# Mutating a nanobody against Dyella VirB7

A tyrosine on a helix, flanked by hydrophobic side chains and a glutamate, marked the modelled site on the target, the putative type IV secretion lipoprotein VirB7 from Dyella. All structures and outcomes described here were predicted by a structural model and, though plausible, remain unverified.

Target sequence: MKRLIAVALATLALAACSSGPSTDDVKAAVRKQMTAIGGSQAADLYAREIDAIKVLGCKSVDHGYECDVQGVGGVQRQRFVKTDDGWALAQ

Starting nanobody: EVQLVESGGGLVQPGRSLTLSCAASGSLSYGNQDGWYRQAPGKQRELVAAIKREEPVHADSVKGRFTISRDNAKNSIYLQMNSLRPEDTALYYCARPNPMSPFKFYWGQGTQVTVSS

The two are predicted to dock like this:
């Protein structure tokens, strides 16, 4: 019995590594974009809207992941790509 | 699609005032959080002021000197800039974020403000 539990944990770890961005990944990507737009005070201005973000689901596409992102004003479909600095919004 | 057109920039002496205007066209966005941003040569763009719902928010560097306002009937925002300083020299942009998608902004082409003796 003890040996079977270890095998099951290894298979779950492999599945987790292939996922698109998490909710925390998307929040970080949006905060990074807001900082690039208008500095730290711009990111602070939108902090509550960013903190309200939830990722409802993602699907793999040709270049990155297309995700349904819930915000304060509703659900928006947005594509994300993984970069050297973490996840970033794509056009 | 939203189009934004800034006006009112110019060359002024330190201590003087300017009023910037931004006329928006196109569809109104729900929950407008229109704002002013500026970029000086060689620096990153920074927030100057925004209206979040009905509450004006000003960057620390301009508090007490600049005032943002909005006229919803004219779909326009304004920036009253008093006590201008050389460090206020920048290209000033108005921007309208999409409140349903905080990662999408509409930008104007900008208006130059130069404060020099």
């Amino acid at each position: 019995m003890k040996r079977l539990i270890a095998v099951a944990l290894a298979t779950l770890a492999l599945a987790a590594c292939s996922s698109g961005p998490s909710t925390d990944d998307v929040k970080a990507a949006v905060r990074k974009q807001m900082t690039a737009i208008g500095g730290s005070q711009a990111a602070d201005l939108y902090a509550r809207e960013i903190d309200a973000i939830k990722v409802l689901g993602c699907k793999s596409v040709d270049h990155g992941y297309e995700c349904d992102v819930q915000g304060v004003g509703g659900v928006q479909r947005q594509r994300f790509v993984k970069t050297d600095d973490g996840w970033a919004l794509a056009q | 699609e939203v189009q934004l057109v800034e006006s009112g920039g110019g060359l002024v002496q330190p201590g003087r005032s300017l009023t910037l205007s931004c006329a928006a066209s196109g569809s109104l966005s729900y929950g407008n959080q229109d704002g002013w941003y500026r970029q000086a040569p060689g620096k990153q763009r920074e927030l100057v002021a925004a209206i979040k719902r009905e509450e004006p928010v000003h960057a620390d560097s301009v508090k007490g000197r600049f005032t943002i306002s909005r006229d919803n009937a004219k779909n326009s925002i304004y920036l009253q800039m008093n006590s201008l300083r050389p460090e206020d020299t920048a290209l000033y942009y108005c921007a309208r974020p999409n409140p349903m998608s905080p990662f999408k902004f509409y930008w104007g082409q900008g208006t130059q403000v130069t404060v020099s003796s």

Initially, the nanobody's framework lay against target I37 and G38, CDR1 met Y46, CDR2 met L45 and E49, and CDR3 reached V30 and M34. Each round mutated the template, meaning the best design so far. Mutated residues are always the binder's, and their contact partners the target's.

1. M100D, P102T, F103L and F105I altered CDR3, where M100 grazed target G73 and Q76, P102 was free, F103 touched V30, and F105 covered M34, I37 and Y46. Their net effect was to reduce predicted binding. D100 gained a hydrogen bond to the G73 backbone and T102 met Q76, but I105 missed Y46 and framework hydrogen bonds disappeared, probably outweighing those gains.

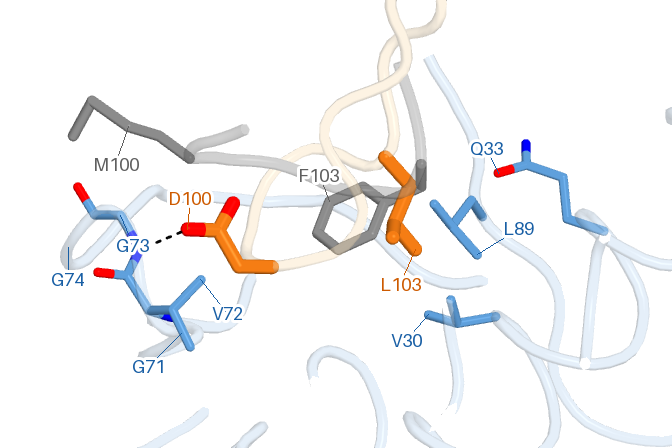
F103L and M100D near target V30 and G73, with old side chains gray, new ones orange and target residues blue. Throughout, dashed lines are the polar contacts of just the one model drawn; the description keeps to bonds found in a majority of the models.

2. Q33V replaced a CDR1 residue hydrogen-bonded to target Y46, while A50L and V57M enlarged CDR2 residues beside L45. When evaluated, the set hurt computed binding severely. No reliable pose emerged, so contacts could not explain the result.

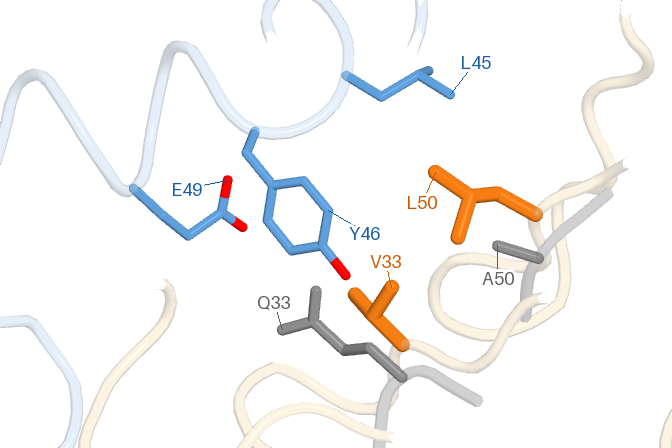
Q33V and A50L with target L45, Y46 and E49.

3. A59T and P97E changed residues grazing target Q41 and Y46 respectively, and F105I removed the ring against M34, I37 and Y46. Compared with the template, the variant was predicted to have lower affinity. T59 rested on Q41 and E97 hydrogen-bonded to Y46, but I105 retained only M34, suggesting a costly loss of hydrophobic cover.

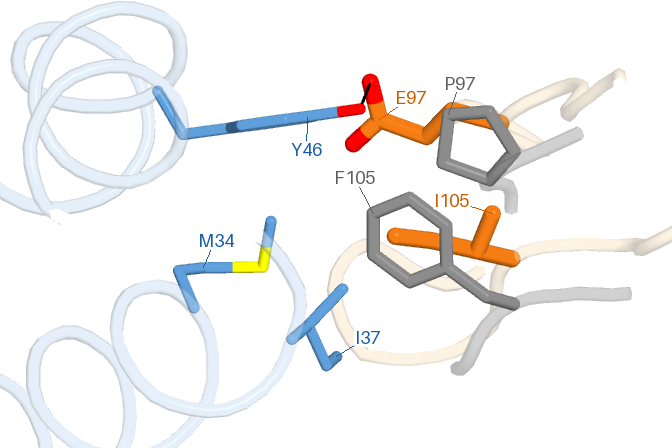
F105I and P97E near target M34, I37 and Y46.

4. P99L alone replaced a CDR3 proline that skimmed target G73. It boosted predicted binding and entered the template. L99 settled against V72, and binder P102 now reached V69. Leucine probably added hydrophobic contact, although releasing proline's backbone constraint may also have helped the loop fit.

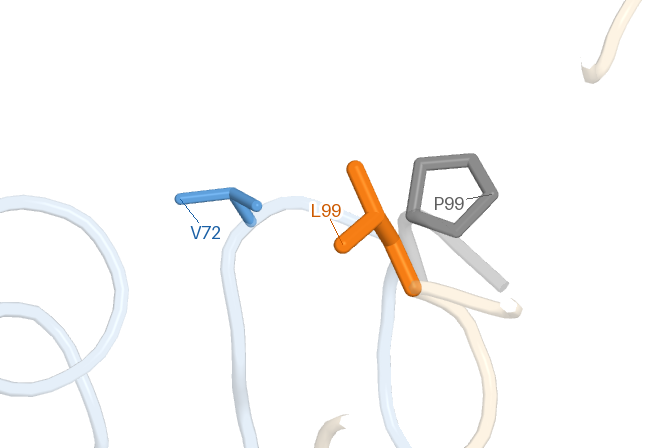
P99L beside target V72.

5. L99V, F103I and F105D changed the leucine on target V72, the ring now among V30, M34, Y46, E49 and I50, and the ring on M34, I37 and Y46. On evaluation, they hurt modelled binding. The pose shifted: V99 met Y46, I103 moved to A90 and Q91, and D105 scarcely reached I37. A carboxylate presumably suited this nonpolar patch poorly.

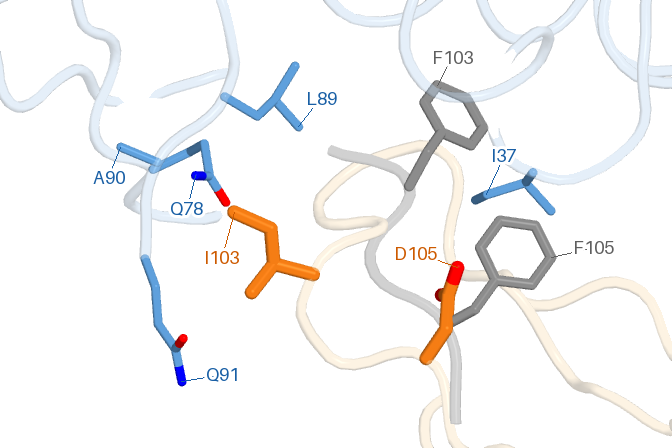
F103I and F105D near target I37, A90 and Q91, with the old binder overlaid on the new pose.

6. V57P and S101V changed residues resting on target L45 and grazing Q76, while F103V and F105A shrank both rings around M34 and Y46. Affinity was predicted to fall below the template's. In a shifted pose, P57 and A105 lacked stable partners and V103 lay on I37; the small side chains apparently could not anchor the loop.

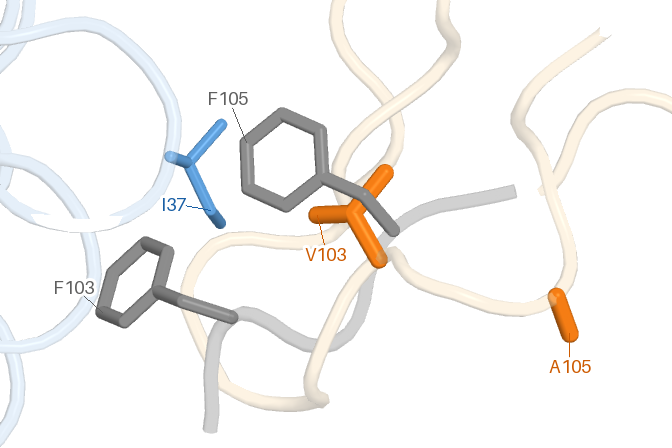
F103V and F105A near target I37, with the old binder overlaid on the new pose.

7. K52R replaced a CDR2 lysine bonded to target E49 and the L45 backbone. It came with P97D at Y46, S101N near Q76, and F105P at M34, I37 and Y46. Together they sharply reduced predicted binding. R52 kept the salt bridge but lost the hydrogen bond and approached target R48, while P105 held only I37. Charge repulsion and lost packing may both have contributed.

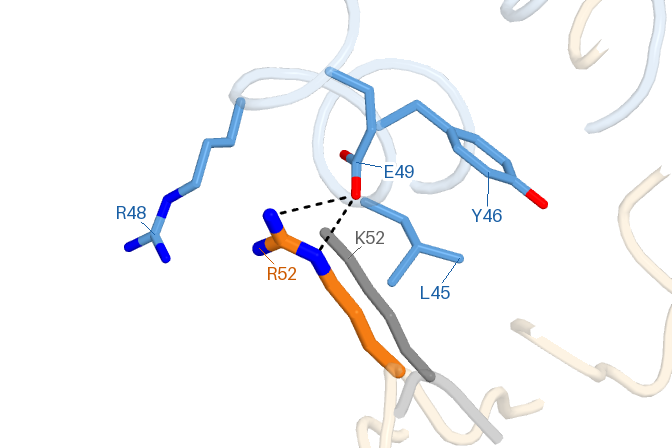
K52R among target L45, Y46, R48 and E49.

8. G31N and K104S changed residues without stable contacts, Q33D one hydrogen-bonded to target Y46, and M100R one lying on G73 and Q76. When evaluated, they neither helped nor hurt computed binding appreciably, and were not kept. D33 sat near the like-charged E49 and R100 only brushed G73 and G74, apparently at little net cost.

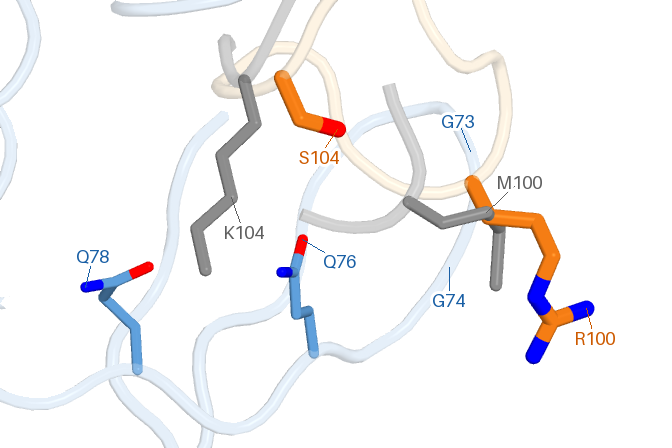
M100R and K104S near target G73, G74 and Q76.

9. Q33D and M100R recurred at target Y46 and G73, joined by E55G at a noncontacting position and P102L at V69. The combination was predicted to enhance affinity and became the template. D33 lay against Y46, R100 against G73, and L102 across V69, Q78 and L89. Comparison with round 8 pointed to leucine's wider reach over the target's strands, although it was not tested alone.

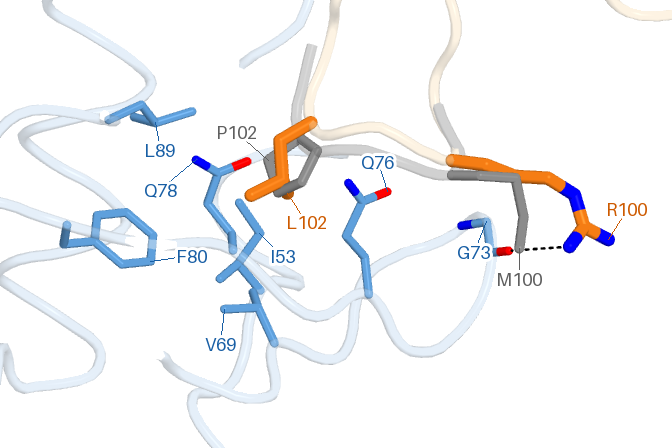
P102L and M100R near target V69, G73, Q78 and L89.

10. V57N replaced the valine on target L45, while P97R and S101R changed residues grazing Y46 and Q76. They boosted predicted binding, and all were carried forward. N57 stayed on L45, R101 remained peripheral, and R97 took over the E49 salt bridge from binder K52. That pairing, with a new hydrogen bond from binder D33 to Y46, plausibly explained the gain.

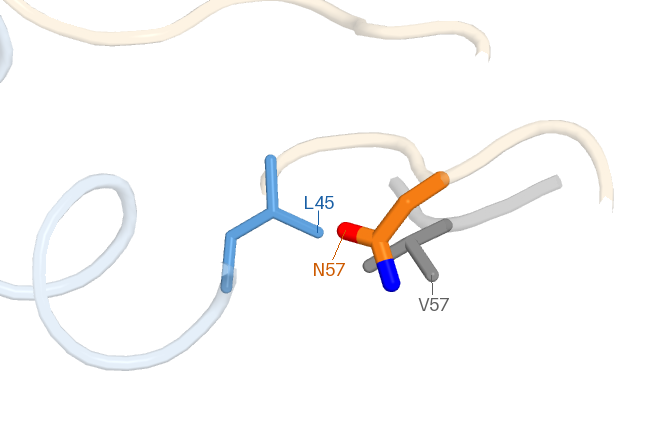
V57N beside target L45.

11. D33Y and N57Y placed tyrosines at contacts with target Y46 and L45, R101G removed a side chain skimming Q76 and Q91, and F103W enlarged the ring between V30 and Y46. Evaluation showed a large loss of computed binding. Y33 still met Y46, Y57 bonded to Q41, and W103 reached I53 but lost the backbone hydrogen bond to target Q33. The added bulk may have unsettled the fit.

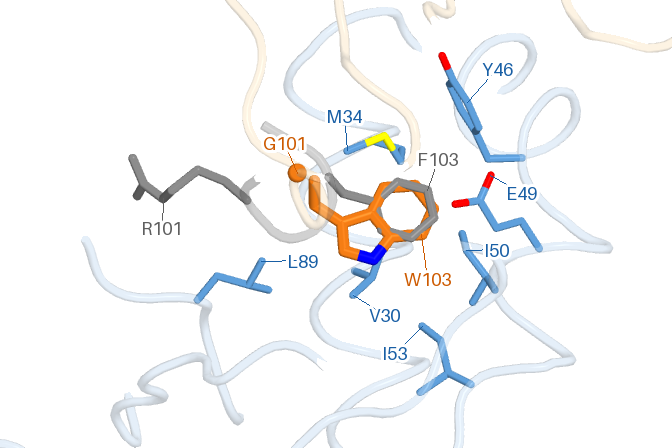
F103W and R101G with target V30, M34, Y46 and I53.

12. N57Y was then made alone, at the contact with target L45. It was predicted to preserve the template's affinity and was not adopted. Y57 kept L45 and hydrogen-bonded to Q41, while binder L47 traded Q41 for L45, perhaps an even exchange. Round 11's loss therefore probably arose from its other mutations.

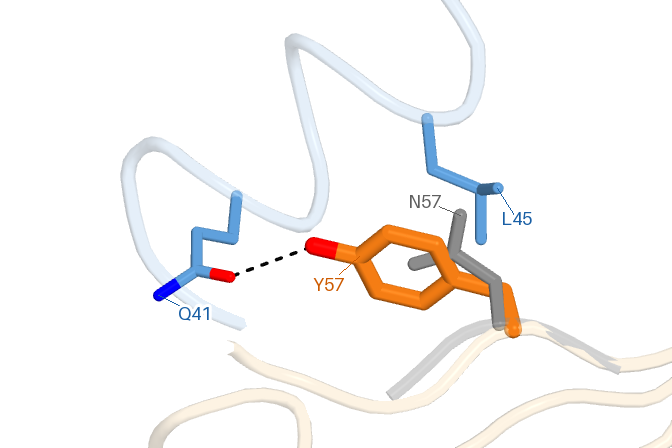
N57Y with target Q41 and L45.

13. D33S, R97W, L99Y and F103L changed the partners of target Y46, E49, Q76 and the pocket around M34, respectively. Their effect was to weaken predicted binding. S33 kept its hydrogen bond and Y99 met E49 and V72, but W97 exchanged the salt bridge for packing on M34 and Y46, and L103 lost Y46, E49 and I50. Aromatic bulk elsewhere seemingly could not replace the phenylalanine.

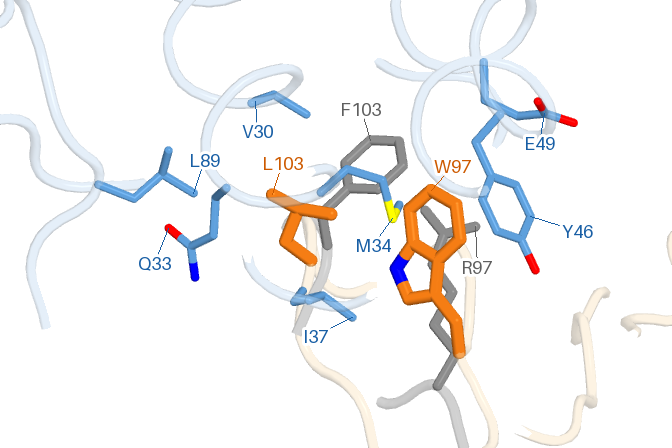
F103L and R97W near target V30, M34, Y46 and E49.

14. K52I replaced the lysine that lay on target L45 and Y46 and bonded to the L45 backbone. On evaluation, modelled binding was about the same, and the template stood. I52 kept both packing contacts, suggesting that lysine's hydrocarbon stem now mattered more than its charged tip.

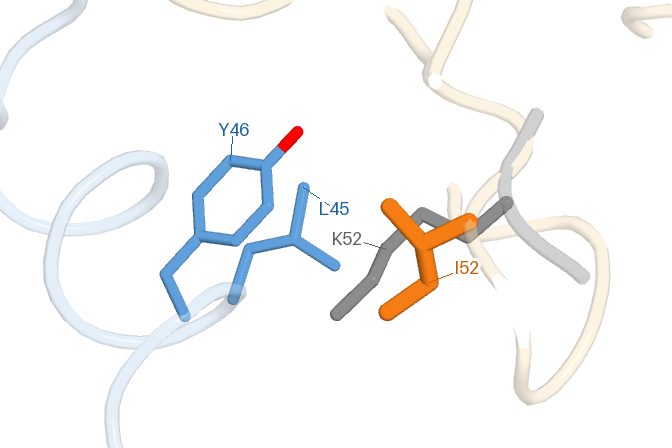
K52I against target L45 and Y46.

15. H58I and R101S altered light contacts near target Q41 and Q76, R97N the bridge to E49, and L102H the packing on V69, Q78 and L89. Relative to the template, affinity was predicted to decline. N97 hydrogen-bonded to Y46, and H102 to the backbones of V69, G71 and G74. These bonds probably did not repay the loss of arginine's charge and leucine's contact with L89.

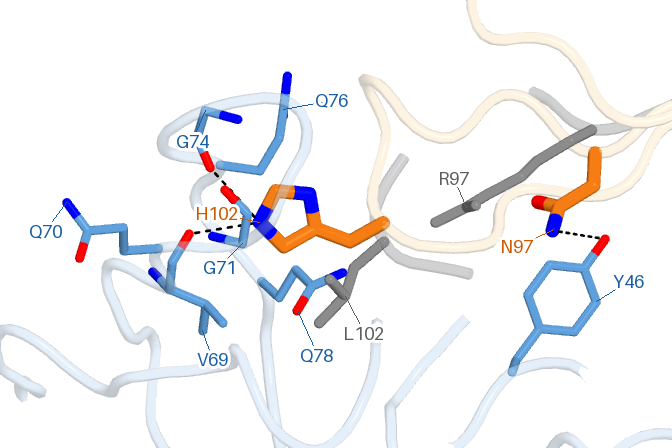
L102H and R97N near target Y46, V69, G71 and G74.

16. A50F and N57S changed residues beside target L45, and F103I replaced the ring in the pocket around M34. They greatly reduced expected binding. F50 pressed on L45, S57 hardly reached it, and I103 lost Y46, E49 and I50, as leucine had. Poor pocket filling was a likely cause, possibly compounded by crowding at binder position 50.

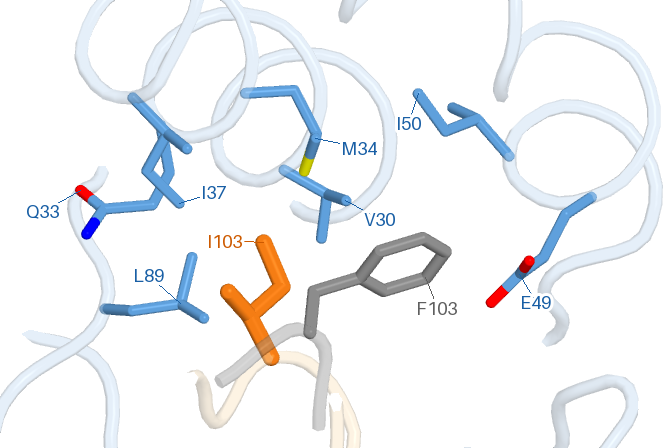
F103I with target V30, Q33, M34 and L89.

17. D33Y changed a partner of target Y46, L102Y the leucine on the strands, and F103E and F105L both rings around M34. When evaluated, they hurt predicted binding severely. The pose shifted, with Y33 bonding to E49 and Y102 meeting I53 and V69, while E103 left the pocket, L105 held only I37, and binder R97 lost its salt bridge. The cost of burying a charge probably displaced E103.

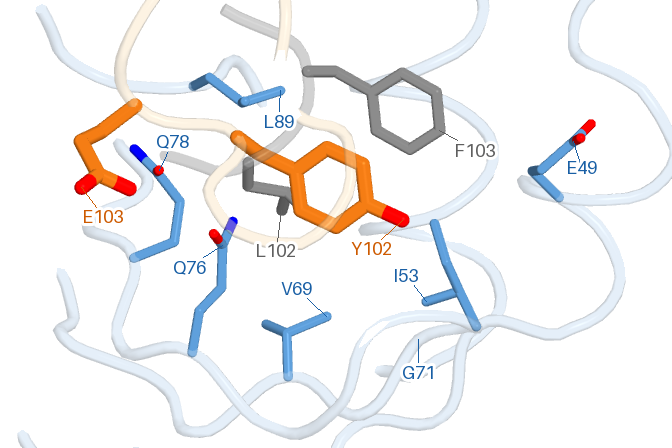
L102Y and F103E near target I53, V69, Q76 and Q78, with the old binder overlaid on the new pose.

The best design came from round 10 and was predicted to bind far better than the start. It carried Q33D, E55G, V57N, P97R, P99L, M100R, S101R and P102L.

Final sequence: EVQLVESGGGLVQPGRSLTLSCAASGSLSYGNDDGWYRQAPGKQRELVAAIKREGPNHADSVKGRFTISRDNAKNSIYLQMNSLRPEDTALYYCARRNLRRLFKFYWGQGTQVTVSS

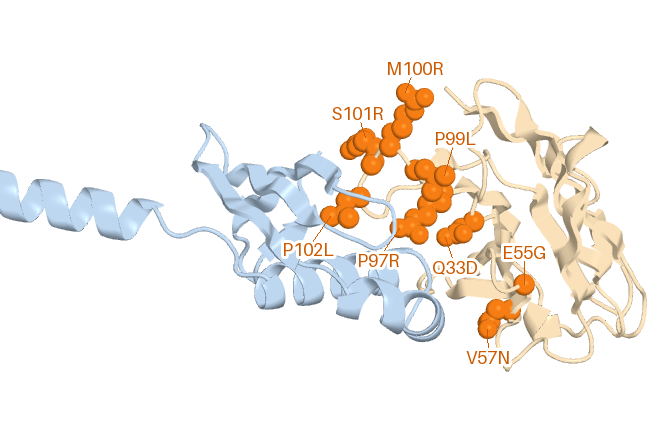
The final complex, with the target pale blue, the binder pale orange and side chains differing from the start as orange spheres.

The predictions favored phenylalanines at binder positions 103 and 105, covering the helical patch of target V30, M34, I37, Y46 and I50. Every variant replacing either fared worse, though always alongside other mutations. They also favored leucine at 99, the only isolated gain, leucine at 102 against the strands, arginine at 97 opposite E49, and a compact hydrogen-bonding residue at 33 facing Y46. The binder's unmutated Y37, R45, L47 and W107 held target I37 and G38, while positions 52 and 57 tolerated some alternatives that still packed against L45. The predictions argued against shrinking, enlarging or charging F103, and against giving up the F105 ring. More tentatively, they disfavored bulk at 50, an acid at 97, arginine at 52 near target R48, and trading hydrophobic packing for extra hydrogen bonds.